A proline in a loop between two strands is the landmark of this site on bacterial serine acetyltransferase. Our starting design, an 84-residue minibinder, gathers hydrophobic side chains around its ring.

The target sequence is MIFLGCDIGLALPKSIFLPHPFGIVIHGNSKIGNDVVIGHQVTLGGRDLSADAPIIEDGAYLGAGAKILGGVRIGRGATVGANAVVTKDVPAGKTVVGANRLLDGKSFYALD

The binder starts as GSGGETLVIIDNEYAKLYDKDGNLLDKVPYNASDIDSIRIRYDDKTDKYKATVETKSGTKTIDIDPDLTLNELIADIFRKLKEQ

Predicted structure:
């Protein structure tokens, strides 16, 4: 068995920190950069499509209980607040708290 | 292993590793109250990954297999801590 080319989502970062490794779920297709912190009870999960999993860029801080779902990108040095639900990209250096929702000129809730 | 494995740490009993089809690949005893933190770091001088684990009884350092995926590695760390 050769792992070359098949190991995209789980390549080992040069550093990662788990300050309390309890209740964590990491989807196997996730991509995790260097110097990421993953708090307890964080979920890096998919959404219906097994190939779509979170991309966590270098230096991101994932607060305890955060649910990061689908092929969203958590930008370099971004912070995901505790218990945040994130389904949209977080720009580099920005902080998201609470539920991640699209904000534009359309009604987001029309999908209900 | 192969890519696509999912690591699940549900509570203080087990770390579980599943394949992409949902089959259980590994089930490792785990007690969250014994472990304060895990830090995984690549050492350029030795070309090896090391895990530094802070536990109630002190700091432990574990050499880890670089051929593992991240999820396999986390499960392997818990296995090695139990065996020590």
């Amino acid at each position: 068995m050769i792992f070359l080319g098949c190991d995209i989502g789980l390549a080992l970062p040069k550093s990662i920190f788990l300050p309390h490794p309890f209740g964590i779920v990491i989807h196997g297709n996730s991509k995790i950069g260097n110097d990421v912190v993953i708090g307890h009870q964080v979920t890096l999960g998919g959404r219906d499509l097994s190939a779509d999993a979170p991309i966590i860029e270098d230096g991101a801080y994932l607060g305890a209980g955060a649910k990061i779902l689908g092929g969203v990108r958590i930008g370099r040095g971004a912070t995901v607040g505790a218990n945040a639900v994130v389904t949209k990209d977080v720009p580099a250096g920005k902080t998201v708290v609470g539920a991640n929702r699209l904000l534009d000129g359309k009604s987001f809730y029309a999908l209900d | 292993g192969s890519g696509g494995e999912t690591l699940v740490i549900i509570d203080n009993e087990y770390a579980k590793l599943y394949d992409k089809d949902g089959n259980l690949l590994d089930k490792v005893p785990y007690n969250a109250s014994d472990i304060d933190s895990i830090r995984i770091r690549y050492d350029d001088k030795t070309d090896k990954y090391k895990a530094t684990v802070e536990t109630k009884s002190g700091t432990k350092t574990i050499d880890i297999d670089p051929d593992l995926t991240l999820n396999e590695l986390i499960a392997d760390i818990f296995r090695k801590l139990k065996e020590q």

All structures and binding outcomes here are computed; none is measured.

That proline is target Pro21. On one side of it, the binder's fourth strand pairs through backbone hydrogen bonds with target Lys14, Ile16 and Leu18. On the other, its first strand and the preceding loop follow the target from Gly23 to Gly28. A binder helix adds hydrophobic packing.

Each step makes substitutions in the template, the best design so far. Residues belong to the binder unless marked as the target's.

## Step 1: Positions 5, 40 and 49

What does Glu5Ser + Ile40Tyr + Tyr49Lys do to binding? It has no clear predicted effect, so the template stays.

Ser5 loses the backbone bond to target Gly28, and Lys49 gives up tyrosine's hydrogen bond and packing around target Leu12. Tyr40 keeps the pairing with target Ile16 and spreads onto target Lys14 and Ser15, which may offset those losses.

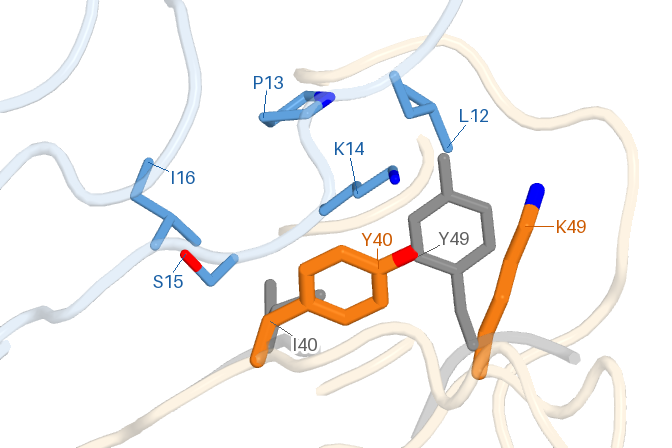
Ile40Tyr + Tyr49Lys beside target Leu12 through Ile16, with old side chains gray, new ones orange and target residues blue. Dashes in these pictures mark polar contacts in a single prediction; the discussion ignores those that don't recur across predictions.

## Step 2: Positions 16 and 39

Would Lys16Leu + Arg39Leu strengthen the grip? Yes, predicted binding improves, and this becomes the template.

Leu39 rests against target Phe17, as arginine did, while position 16 makes no lasting target contact in either form. Leucine suits an aromatic neighbor, and both substitutions remove positive charge, but neither can be credited alone.

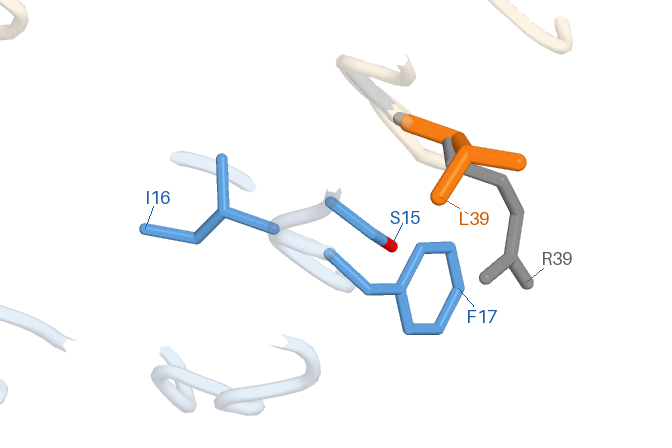
Arg39Leu beside target Ser15, Ile16 and Phe17.

## Step 3: Positions 1, 8 and 69

After Gly1Ser + Val8Leu + Thr69Ser, does the binder hold on more or less avidly? More avidly, the prediction suggests, and all three are carried forward.

Val8 lay against target Val25. Leu8 instead packs against target Ile26 and makes the backbone bond that originally belonged to Leu7. Likewise, Thr6 takes over the pairing with target Gly28 from Glu5, and Ile9 moves onto target Val25. The strand has apparently slid by one residue, perhaps into a better fit. Ser1 has no steady contact and Ser69 only grazes target Leu12, making Leu8 the likeliest cause, though it is not isolated.

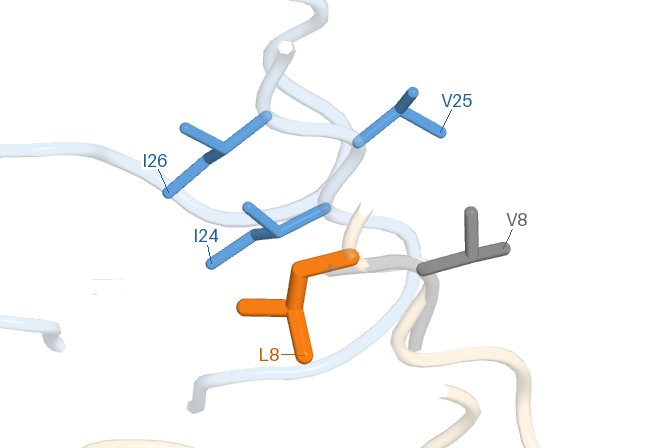
Val8Leu beside target Ile24, Val25 and Ile26.

## Step 4: Positions 5, 10 and 49

How does Glu5Ile + Ile10Phe + Tyr49Arg compare with the template? Its predicted affinity falls far short, and it is dropped.

Ile10 pairs with the backbone of target Gly23 and Gly23's neighbor Ile24, whereas Phe10 finds no stable contact. Ile5 loses a bond to target Asn29, and the strand seems to slip back, with Leu7 again bonding to target Ile26. Arg49 still reaches target Leu12, so the disturbed strand is the more plausible explanation.

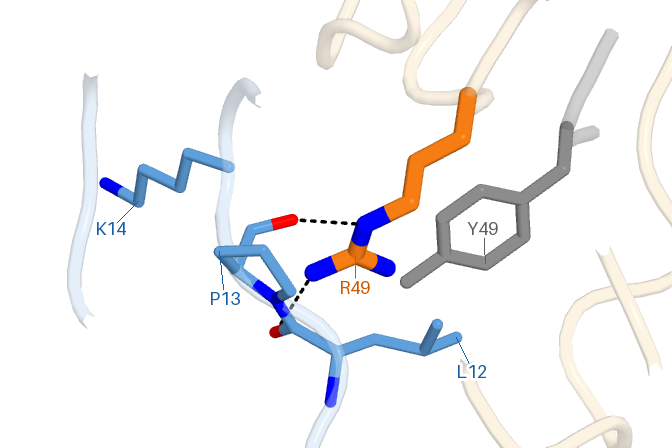
Tyr49Arg beside target Leu12, Pro13 and Lys14.

## Step 5: Positions 8 and 49

What is the effect of Leu8Phe + Tyr49Phe on binding? Strongly negative in the prediction, so the template stands.

Phe8 trades leucine's packing and backbone bond at target Ile26 for contact with target Val25. Phe49, lacking tyrosine's hydroxyl, keeps target Leu12 but loses target Pro13. Either loss could matter, even though both new side chains are hydrophobic.

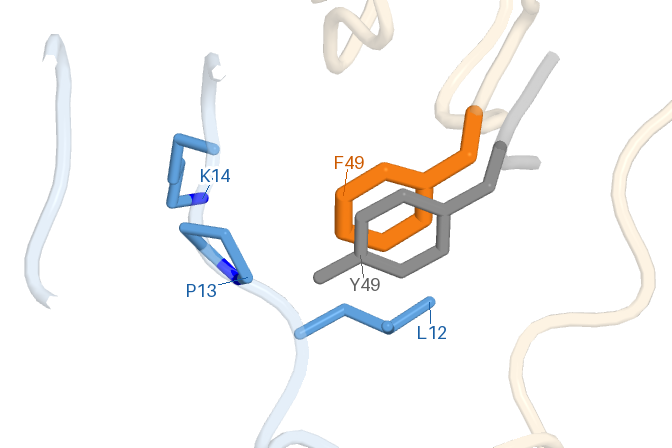
Tyr49Phe beside target Leu12, Pro13 and Lys14.

## Step 6: Positions 30 and 39

How does binding shift, if at all, with Tyr30Ile + Leu39Arg? Modelled binding hardly shifts, and neither is kept.

Ile30 packs against target Phe22, which tyrosine only brushed, and Ile10 and Ala32 join it there. Arg39 retains the contact with target Phe17. Extra packing does not automatically make a better design.

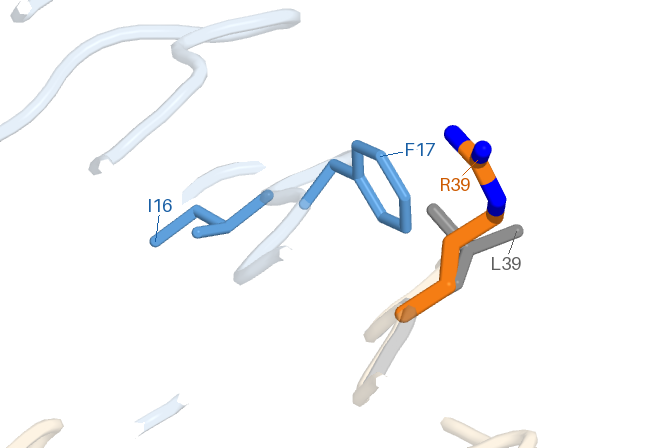
Leu39Arg beside target Ile16 and Phe17.

## Step 7: Positions 30, 39 and 44

And binding with Tyr30Ile + Leu39Arg + Asp44Glu? No real effect is predicted, and the template remains.

Ile30 again meets target Phe22, and Arg39 stays on target Phe17. Asp44 only skirted target Lys14, and the longer glutamate forms no steady contact, so the opposite charges yield no lasting salt bridge.

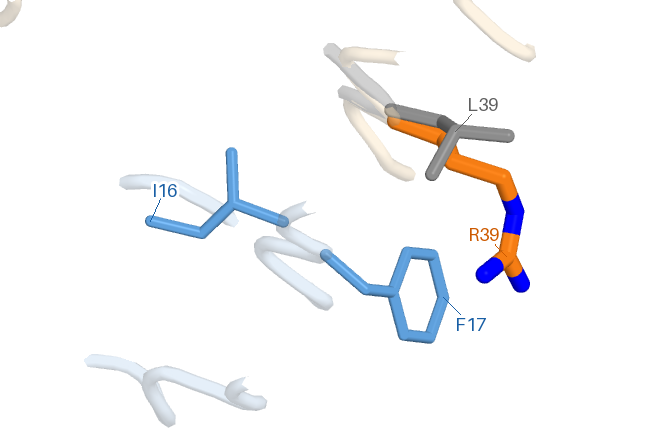
Leu39Arg with target Ile16 and Phe17.

## Step 8: Positions 5 and 9

Would Glu5Asp + Ile9Glu tighten the grip? No, computed binding stays roughly where it was, and the pair is set aside.

Asp5 hydrogen-bonds to target Asn29, as the backbone of Glu5 did. Glu9 preserves isoleucine's contact with target Val25, presumably through the nonpolar stem of its side chain.

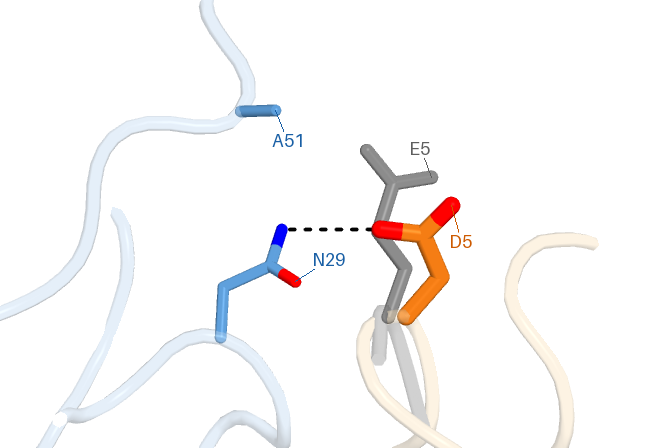
Glu5Asp with target Asn29 and Ala51.

## Step 9: Positions 3 and 39

Does Gly3Ser + Leu39Arg make binding more or less avid? Apparently neither, by prediction, so the template is unchanged.

Position 3 has no regular partner before or after, and Arg39 lies against target Phe17 as leucine does. Restoring arginine costs nothing evident, which hints that Lys16Leu mattered in step 2, although contacts cannot say how.

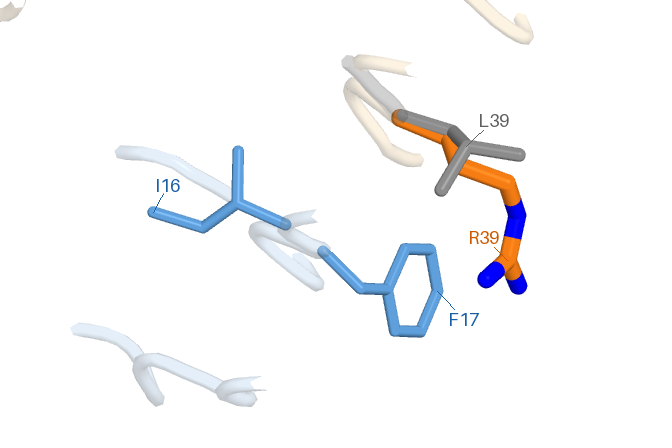
Leu39Arg next to target Ile16 and Phe17.

## Step 10: Positions 41 and 44

How does Arg41Trp + Asp44Ser measure up to the template? It matches closely in predicted affinity and is not adopted.

Arg41 packed against target Ser15, which the bulky tryptophan only skims. Ser44 loses a faint contact with target Lys14. These side chains appear to contribute little.

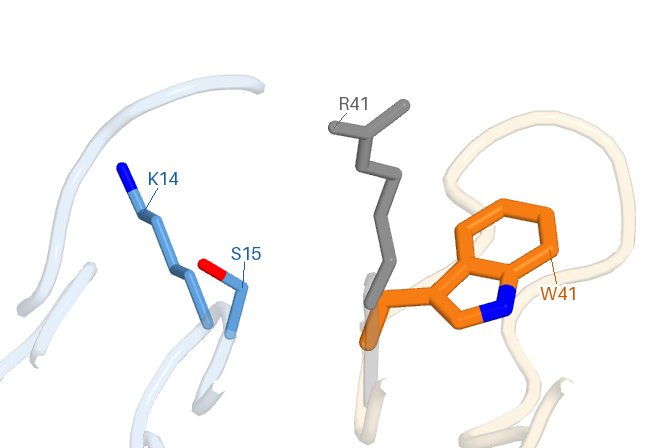
Arg41Trp beside target Lys14 and Ser15.

## Step 11: Positions 10 and 39

What is the predicted effect of Ile10Val + Leu39Phe on binding? Negative, so both are discarded.

Val10 keeps the backbone bonds to target Gly23 and Ile24, but its packing moves from target Ile24 to target Pro21. Phe39 extends from target Phe17 across target Ser15 and Ile16. The smaller valine may fill its space poorly, or the ring may crowd the paired strands; this step cannot separate the two.

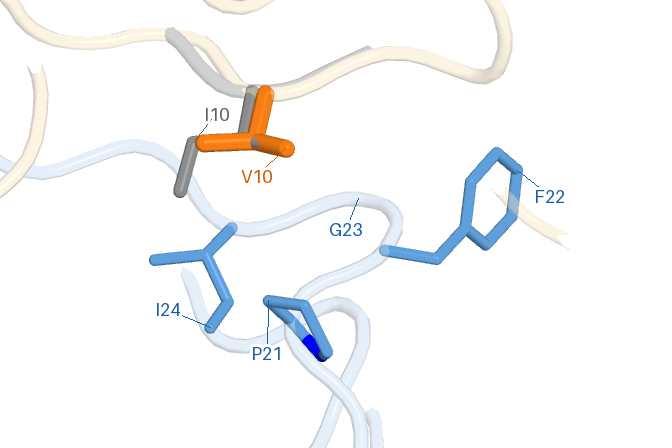
Ile10Val beside target Pro21 through Ile24.

## Step 12: Positions 9 and 71

Which way, if any, does Ile9Met + Asn71Gln move binding? Downward in the prediction, and the template holds.

Met9 still lies on target Val25. Gln71 keeps packing against target Ile26, but its hydrogen bond moves from that residue's backbone to the backbone of target His27. The shorter asparagine may place its amide better, although methionine could share the blame.

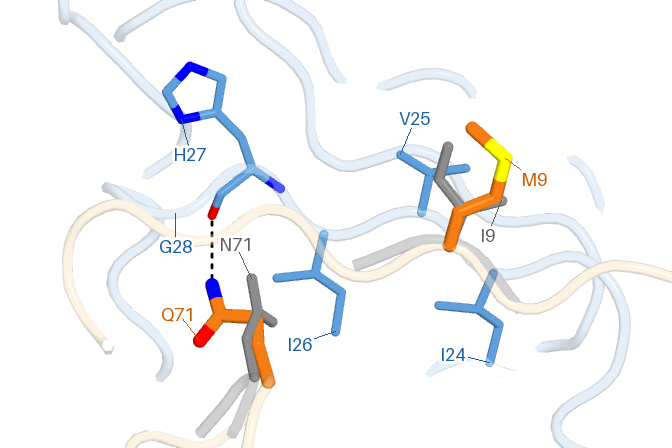
Ile9Met + Asn71Gln beside target Ile24 through Gly28.

## Step 13: Positions 8 and 73

What does Leu8Ile + Leu73Arg do to binding? It is predicted to impair it severely, and neither is retained.

The direct contacts do not explain this: Ile8 engages target Ile26 as leucine did, and position 73 has no steady target contact either way. A charge on the helix might disturb the binder's own packing, which would fit Tyr49 losing its packing against target Leu12.

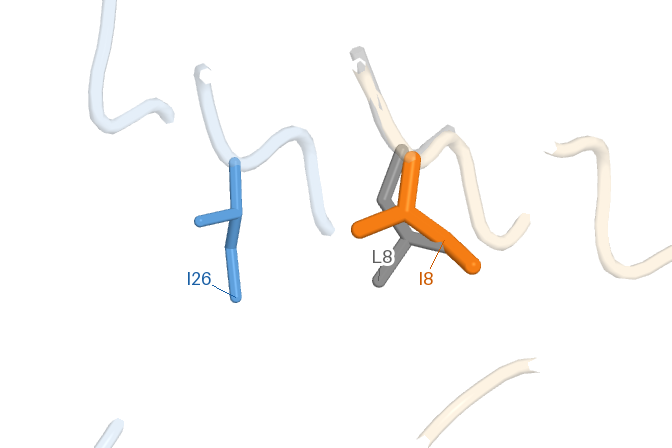
Leu8Ile beside target Ile26.

## Step 14: Positions 9 and 68

Would Ile9Glu + Leu68Val strengthen the hold? Yes, modelled binding is stronger, and this becomes the template.

Glu9 stays on target Val25, now joined by Leu7, while Val68 only grazes target Leu12, as leucine did. Step 8 produced the same packing on target Val25 without a gain. Val68 may therefore contribute, alone or with Glu9, but the contacts leave the reason open.

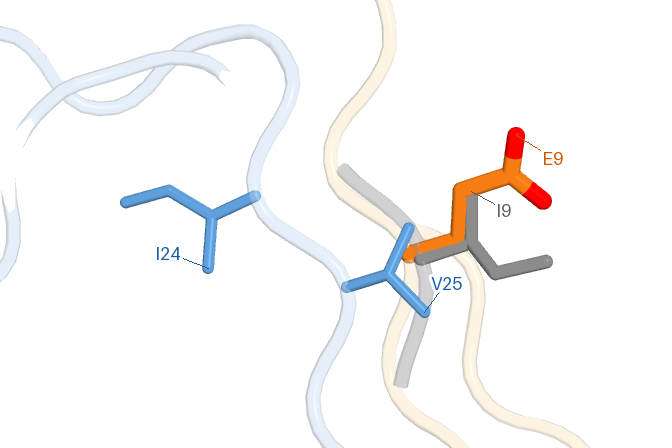
Ile9Glu beside target Ile24 and Val25.

## Step 15: Positions 5 and 39

After Glu5Asp + Leu39Arg, is binding more or less avid? It looks unchanged in the prediction, so the template stays.

Asp5 turns a marginal contact with target Asn29 into a hydrogen bond, and Arg39 keeps target Phe17. A bond between loops may gain little because water competes for both partners.

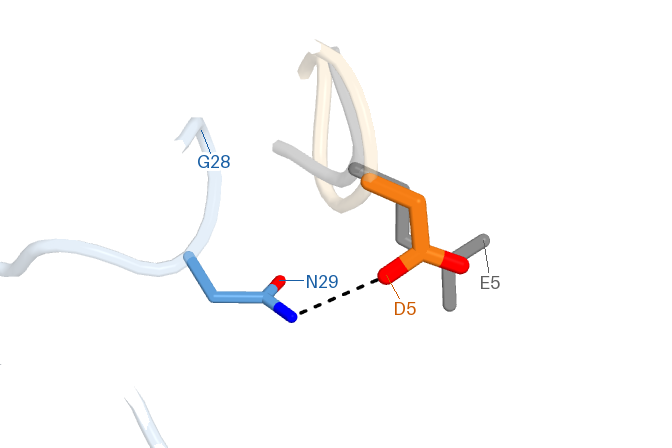
Glu5Asp beside target Gly28 and Asn29.

## Step 16: Positions 8, 9 and 39

How does Leu8Val + Glu9Ile + Leu39Arg compare with the template? It falls short in computed affinity and is rejected.

All three restore starting residues. Val8 keeps the backbone bond to target Ile26 but loses the packing, and Phe78 leaves target Pro21. Ile9 and Arg39 still meet target Val25 and Phe17, respectively. Since Arg39 is tolerated elsewhere, suspicion falls on the first strand, particularly the shorter valine.

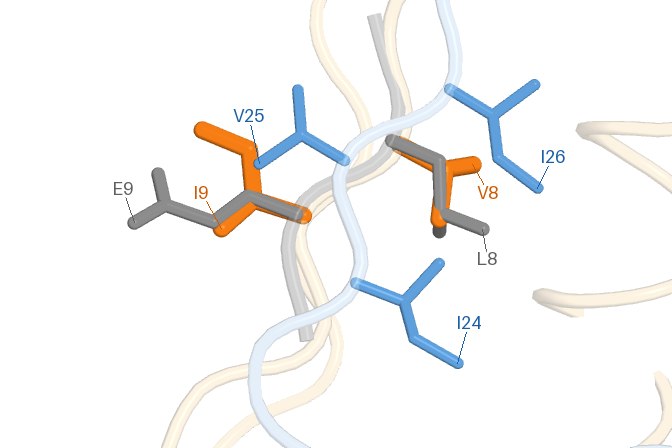
Leu8Val + Glu9Ile beside target Ile24, Val25 and Ile26.

## Step 17: Positions 10, 40 and 71

What effect does Ile10Lys + Ile40Val + Asn71Asp have on binding? A strongly negative one is predicted, and the template is kept.

The binder cannot be placed reliably, so its new contacts are unknown. In the template, Ile10 packs against target Pro21, Ile40 pairs with target Ile16, and Asn71 bonds to the backbone of target Ile26. Charges at positions 10 and 71 may be costly to bury, and aspartate cannot donate a hydrogen bond as asparagine's amide can.

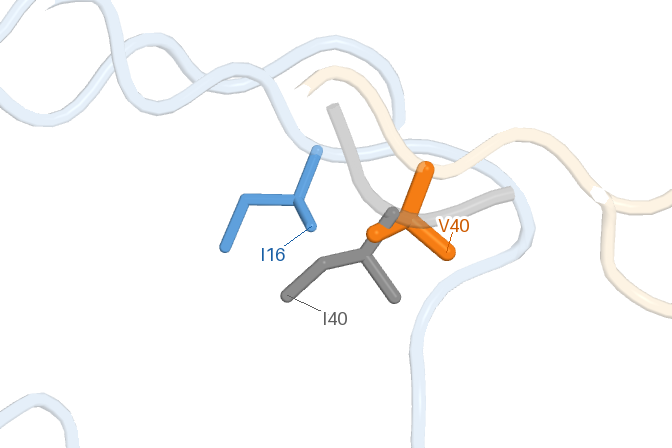
Ile40Val beside target Ile16.

## Step 18: Positions 7, 9 and 10

Does binding shift with Leu7Gln + Glu9Gln + Ile10Phe? Predicted binding shifts sharply downward, and none is carried forward.

Both glutamines stay on target Val25. Phe10 keeps its backbone bonds and spreads across target Pro21 through Ile24, but Phe78 loses target Pro21 and Ser37 loses target Pro19. The ring may win its contacts at the expense of the surrounding fit, though the glutamines could also hurt.

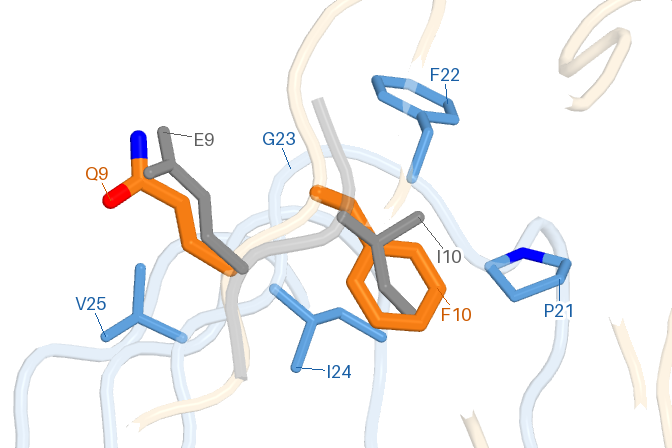
Glu9Gln + Ile10Phe beside target Pro21 through Val25.

## What this target wants

The best design comes from step 14 and is predicted to bind far better than the start. It carries Gly1Ser + Val8Leu + Ile9Glu + Lys16Leu + Arg39Leu + Leu68Val + Thr69Ser.

Its sequence is SSGGETLLEIDNEYALLYDKDGNLLDKVPYNASDIDSILIRYDDKTDKYKATVETKSGTKTIDIDPDVSLNELIADIFRKLKEQ

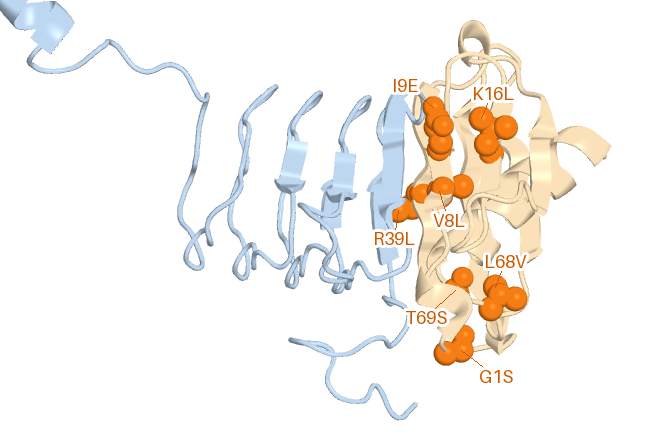
The whole final complex, with the target pale blue, the binder pale orange and side chains that differ from the start as orange spheres.

The predictions favor backbone pairing on both sides of target Pro21. In this confidently modelled interface, Thr6, Leu8 and Ile10 follow the target from Gly28 back to Gly23, while Ile38, Ile40 and Tyr42 pair with target Leu18, Ile16 and Lys14.

Among side chains, they favor leucine at position 8 against target Ile26, a short amide at position 71 for that residue's backbone, and isoleucine at position 10, which surrounds target Pro21 together with Ile35, Ile38 and Phe78. Tyr49 and Leu70 supply hydrophobic cover for target Leu12. Position 9 accepts glutamate, position 39 takes leucine or arginine, and positions 30, 41 and 44 appear tolerant.

Because substitutions come in groups, the warnings are inferences. The predictions disfavor aromatic rings or shorter side chains at positions 8 and 10, charge at positions 10, 71 and 73, and a longer amide at position 71.